Design review of a minibinder against an ABM domain-containing protein

The target was an ABM domain-containing protein with this sequence: MPGAWPPRLFSAFMGAAALVLSGGNGMAAPVTEPIVRIAELDIVPAELDAYKALLREEIDASVRSEPGVLSLNAVSVKDNPAQIRILEVYADQAAYEAHLKTPHFLKYKNGTAGMVRSLKLIETDPILLRSKSAGR

The starting binder was: QATREEQREFLEEFARYAEPRSPEMANYARAQLARLDAGLDISDDDFRQIQDIFAAFVRDDALNQ

Co-folded model of the target and the binder:
Amino acid sequence: MPGAWPPRLFSAFMGAAALVLSGGNGMAAPVTEPIVRIAELDIVPAELDAYKALLREEIDASVRSEPGVLSLNAVSVKDNPAQIRILEVYADQAAYEAHLKTPHFLKYKNGTAGMVRSLKLIETDPILLRSKSAGR
Amino acid sequence: QATREEQREFLEEFARYAEPRSPEMANYARAQLARLDAGLDISDDDFRQIQDIFAAFVRDDALNQ
Repeated sequence: MPGAWPPRLFSAFMGAAALVLSGGNGMAAPVTEPIVRIAELDIVPAELDAYKALLREEIDASVRSEPGVLSLNAVSVKDNPAQIRILEVYADQAAYEAHLKTPHFLKYKNGTAGMVRSLKLIETDPILLRSKSAGR
Repeated sequence: QATREEQREFLEEFARYAEPRSPEMANYARAQLARLDAGLDISDDDFRQIQDIFAAFVRDDALNQ
């Protein structure tokens, strides 16, 4: 790879490699850790309806077509609707990286680039993730 | 923490990398450059995700060689 790449990019590669073998001398299947993040977004208020339409399209496409996207749940803060919170659950680091390359994710990022005033990504350690299927 | 100049240099390299590979990725990189050219800030967390996107494509390209 080109030698002009920033050091932060190389550390992402090293992190992925470190997760391959946790079960001894290669006799056990690799233990994968889900990636669980909270995205906090501040949206330009005049763009909120357009933003939500793009977000719905991206979430629907991701959950429908990517087996590694286990859950994407987005809400707005009731008293401040331009504040968006998304709980993101990916099966592992490879699933997250695959998601970032999809046309539907990049369409969302392109379409919303001027609508998002700020993005914060909060890494988390899950305590418990559970859901009940609606309408059964 | 990347300075604005470091962000611009990274995004210019990202755009050059993306241009022959993915129109979606190239459009994304150019949109981010346009934000910087307009005097808008790219937050540290937003820039980290931009770096993750680039890294994901570079990693995929290396594996396909």

All structures were computed, and every statement about binding rests on an assessment of those modelled interfaces rather than on measurement.

The first variant, N27L/I53Q/F57D, replaced the binder's Asn27, which grazed target Asn110, along with Ile53 and Phe57, which together covered target Leu100, Lys101, Phe105 and Leu106. It was predicted to be very harmful compared with the starting design, the initial reference. No reliable pose emerged. Polar groups probably suited that largely hydrophobic patch poorly, although no single replacement could be blamed.

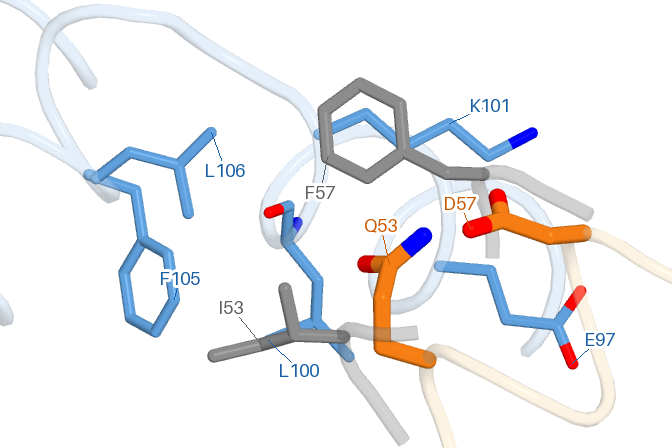
I53Q and F57D near target Leu100, Lys101, Phe105 and Leu106, with old side chains gray, new ones orange and target residues blue. The close-ups each come from a single predicted structure, whose polar contacts are dashed; some don't hold up in repeat predictions, and the text doesn't count them.

D45E lengthened an aspartate that lay against target Lys120 and hydrogen-bonded to the backbone of Leu121. It was expected to reduce affinity, and the binder could not be placed with confidence. The extra methylene may have carried the carboxylate past its backbone partner.

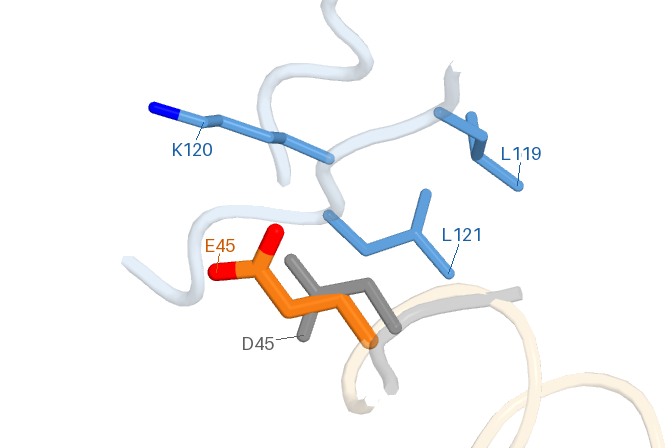
D45E beside target Leu119, Lys120 and Leu121.

R35G removed a side chain that hydrogen-bonded to the backbone of target Ala113. The prediction was a sharp destabilization of the complex, with no dependable pose. Glycine cannot supply that bond and may also have loosened the binder's second helix.

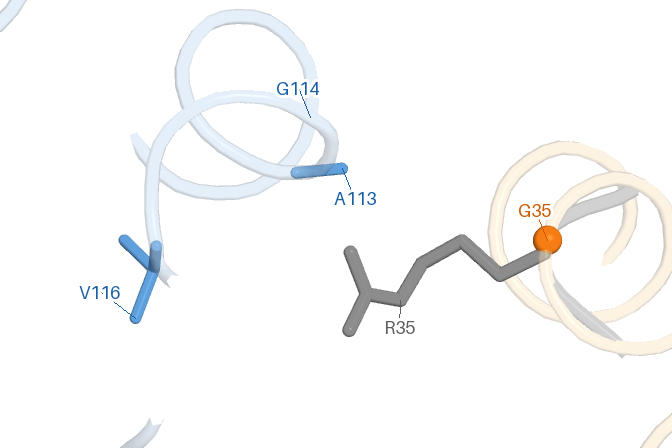
R35G laid onto the reference pose, near target Ala113, Gly114 and Val116.

I53L altered the branching of the residue nestled against target Leu100, Phe105 and Leu106. This replacement was predicted to diminish binding and left the pose uncertain. Since leucine is similarly hydrophobic, shape was the likelier problem.

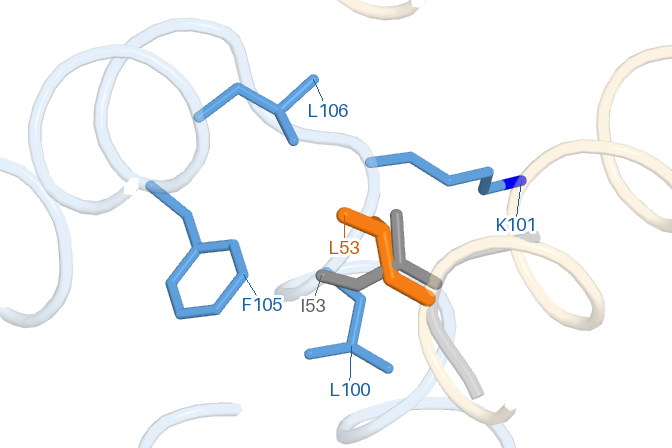
I53L laid onto the reference pose, among target Leu100, Lys101, Phe105 and Leu106.

A55L enlarged a third-helix residue with no lasting target contact. It was predicted to be harmless but no help, and was not kept. The pose shifted and some contacts elsewhere were exchanged, but the leucine found no steady partner, which may explain the indifference.

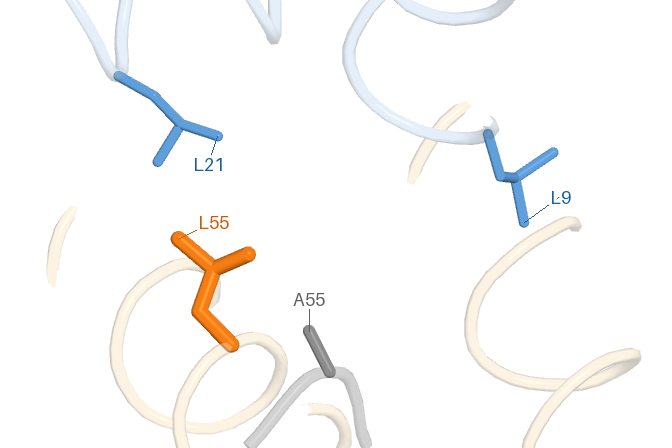
A55L with target Leu9 and Leu21.

A2M/Q49I/D52M changed Ala2, which had no regular partner, Gln49, which hydrogen-bonded to target Lys109 and touched Leu121, and Asp52, which hydrogen-bonded to target Tyr96. The variant was expected to reduce affinity. In a shifted pose, Met2 brushed target Leu9, Ile49 met Leu100, and Met52 lay across Tyr96, Glu97 and Leu100. The new nonpolar contacts perhaps failed to repay the lost hydrogen bonds, but the replacements were not separated.

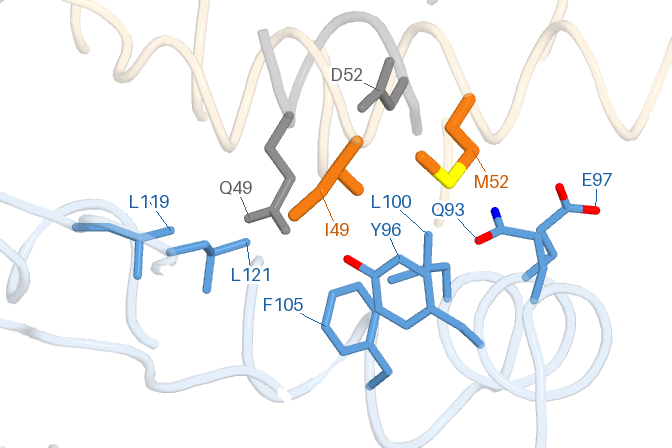
Q49I and D52M near target Tyr96, Glu97, Leu100 and Leu121.

E13R reversed the charge of a first-helix residue that made no consistent target contact. Predicted binding was essentially unchanged, so the reference stood. Arg13 reached target Trp5, a gain possibly offset by the loss of contacts made by binder Arg35 and Phe57.

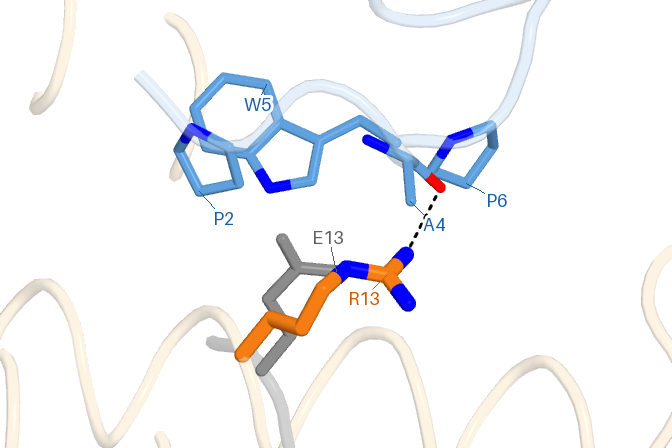
E13R near target Pro2, Ala4, Trp5 and Pro6.

Q49R put a positive charge in place of the glutamine that bridged target Lys109 and Leu121. It was predicted to diminish binding severely, and no credible pose was found. Arginine plausibly repelled Lys109 and fitted badly among the neighboring hydrophobic side chains.

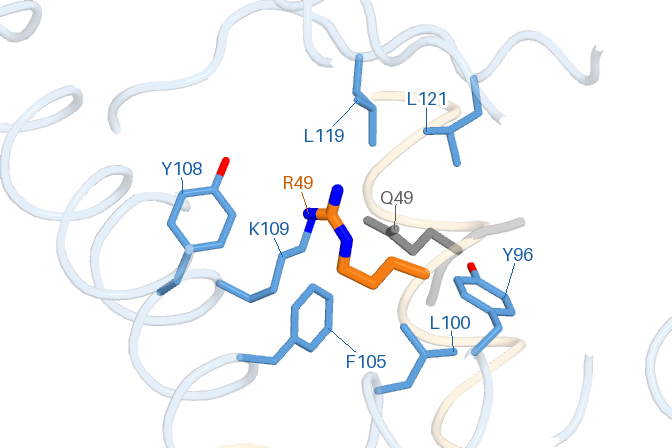
Q49R laid onto the reference pose, near target Phe105, Lys109 and Leu121.

F54L trimmed an aromatic residue that had no persistent contact with the target. The replacement was predicted to stabilize the complex, and this variant became the reference. The pose shifted, with Leu54 settling against target Phe10, Phe13 and Met14. The binder's own Phe10 and Tyr17 also engaged that target helix, while binder Asp46 lost its salt bridge to target Lys109. The smaller side chain may have let the hydrophobic helix dock more closely.

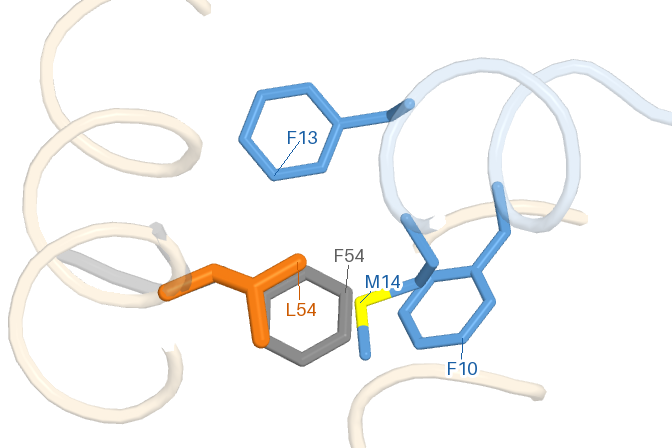
F54L against target Phe10, Phe13 and Met14, with the old binder laid onto the new pose.

I53V shortened the isoleucine facing target Leu100, Phe105 and Leu106. It was expected to enhance affinity and was carried forward. Val53 kept Leu100 and Phe105, while binder Met25 gained contact with target Leu106. Together with the leucine result, this suggested a tight site that prefers a compact, beta-branched side chain.

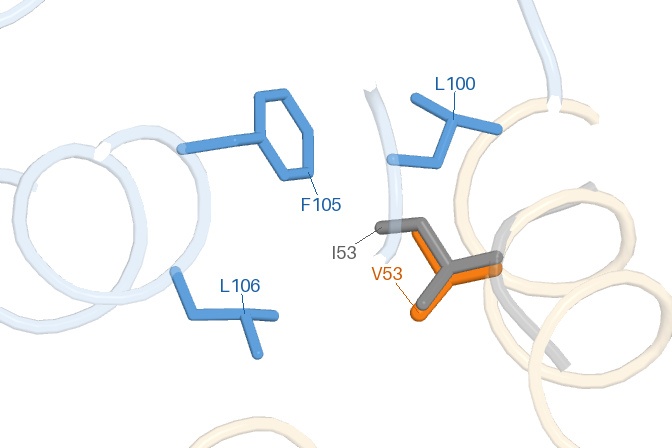
I53V facing target Leu100, Phe105 and Leu106.

A31I added bulk where alanine lightly touched target Asn110 and Ala113. A large loss of affinity was predicted. Ile31 pressed against Asn110, while binder Arg35 lost a hydrogen bond to the backbone of target Val116 and binder Leu54 lost contact with target Met14. Isoleucine probably wedged apart surfaces that alanine had allowed to meet.

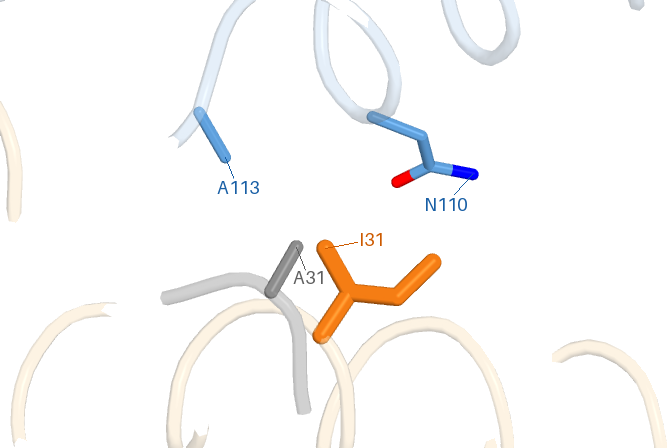
A31I beside target Asn110 and Ala113.

F14M replaced a binder ring resting on target Phe10. The change was predicted to be neutral and was not adopted. Methionine only skimmed Phe10, and gains elsewhere, including the salt bridge from binder Asp46 to target Lys109, seemed to balance losses around binder Met25 and Leu40.

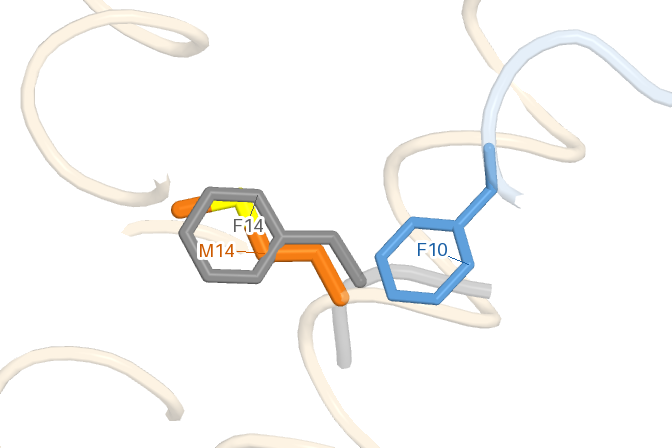
F14M next to target Phe10.

E9A/F10E/D60N changed binder Glu9, salt-bridged to target Arg8, binder Phe10, seated against target Leu9, Phe10 and Phe13, and binder Asp60, salt-bridged to target Lys101. The combination was predicted to destabilize the complex greatly. The pose moved, Ala9 had no partner, Glu10 took over the pairing with Arg8, and Asn60 touched Lys101 without a salt bridge. Several binder residues also lost hold of target Phe10. Disrupted hydrophobic packing and the missing charge pair could both have contributed.

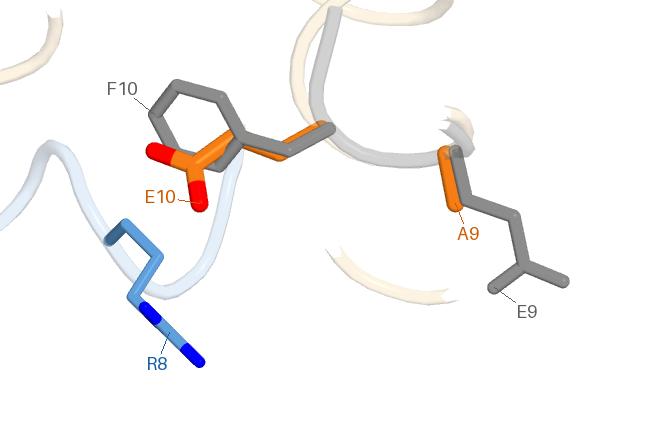
F10E and E9A near target Arg8, with the old binder laid onto the new pose.

Y28Q replaced a tyrosine lying over target Leu106 and Lys109. This was predicted to be strongly harmful, and the pose became unreliable. Glutamine presumably could not match the ring's broad cover of the leucine and the lysine's aliphatic stem.

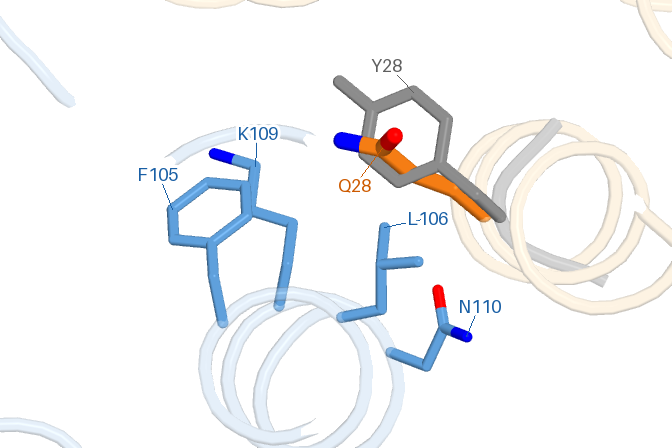
Y28Q near target Phe105, Leu106, Lys109 and Asn110.

F14M/Q49L/R59K changed binder Phe14, on target Phe10, Gln49, at target Lys109 and Leu121, and Arg59, on target Leu21. It was predicted to boost binding and became the reference. Met14 stayed on Phe10, Leu49 lay against Phe105 and Leu121, and Lys59 kept Leu21 while forming a salt bridge with Glu97. Binder Asp46 again paired with target Lys109. Because F14M alone had been neutral, the benefit probably involved the nonpolar fit at 49, the charge pair at 59, or their interplay with Met14.

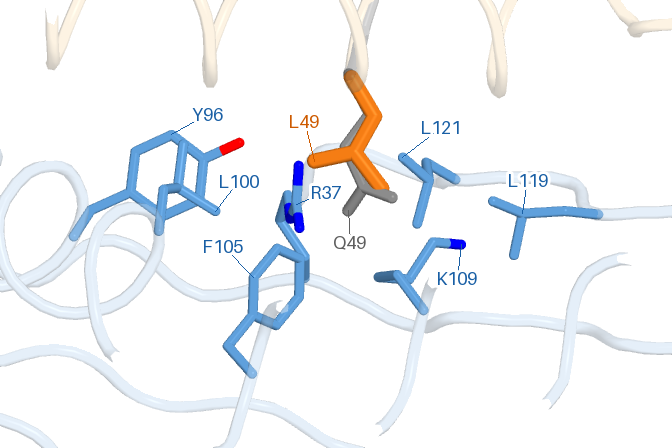
Q49L among target Leu100, Phe105, Lys109 and Leu121.

A56D placed a carboxylate where alanine sat against target Glu97 and Lys101. Affinity was expected to fall steeply, and no trustworthy pose resulted. Crowding and repulsion from Glu97 likely outweighed any attraction to Lys101.

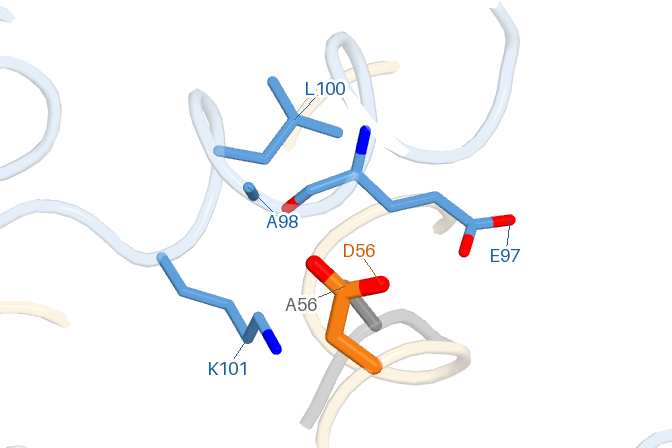
A56D laid onto the reference pose, near target Glu97, Leu100 and Lys101.

N27D charged a residue that only grazed target Asn110. It was predicted to be harmless, with no gain, and was left out. Asp27 made the same marginal contact, consistent with a peripheral position.

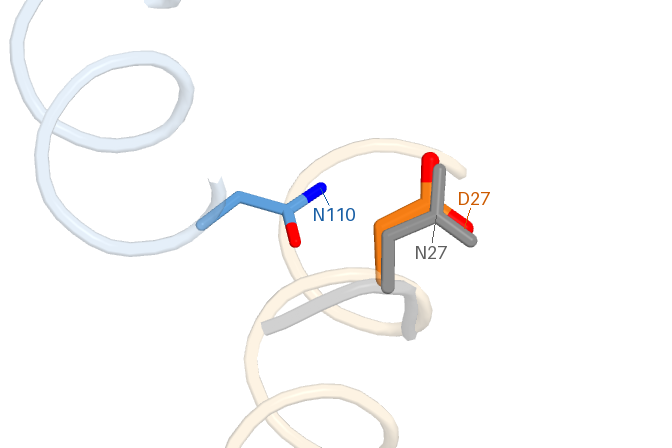
N27D beside target Asn110.

The best design overall carried F14M/Q49L/I53V/F54L/R59K and was predicted to bind far better than the start, with a confidently modelled interface. Its sequence was: QATREEQREFLEEMARYAEPRSPEMANYARAQLARLDAGLDISDDDFRLIQDVLAAFVKDDALNQ

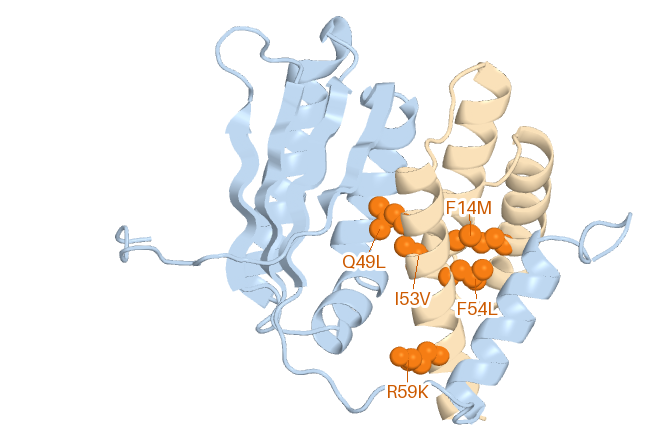
The final complex, with the target pale blue, the binder pale orange and side chains that differ from the start as orange spheres.

The predictions favored a binder that covered two hydrophobic regions of this target with closely fitting side chains. Against target Leu9, Phe10, Phe13 and Met14, they favored leucine over phenylalanine at binder position 54, supported by aromatic residues at 10 and 17, with phenylalanine or methionine at 14. Against target Leu100, Phe105, Leu106 and Leu121, they favored valine at 53 and tyrosine at 28. Leu49 and Phe57 completed that surface, although neither was tested alone.

Around these regions, the predictions favored keeping binder Arg35 and Asp45 for hydrogen bonds to the target backbone. The best model also paired binder Glu9, Asp46, Lys59 and Asp60 with target Arg8, Lys109, Glu97 and Lys101, respectively, and binder Asp52 with target Tyr96, though their individual worth was not established. Binder positions 31 and 56 appeared to need small side chains, while 13, 27 and 55 tolerated the single replacements tried there. The changes to avoid, by these predictions, were bulk at 31, an acid at 56, arginine at 49, leucine at 53, a longer acid at 45, glycine at 35, and polar replacements within the hydrophobic contacts.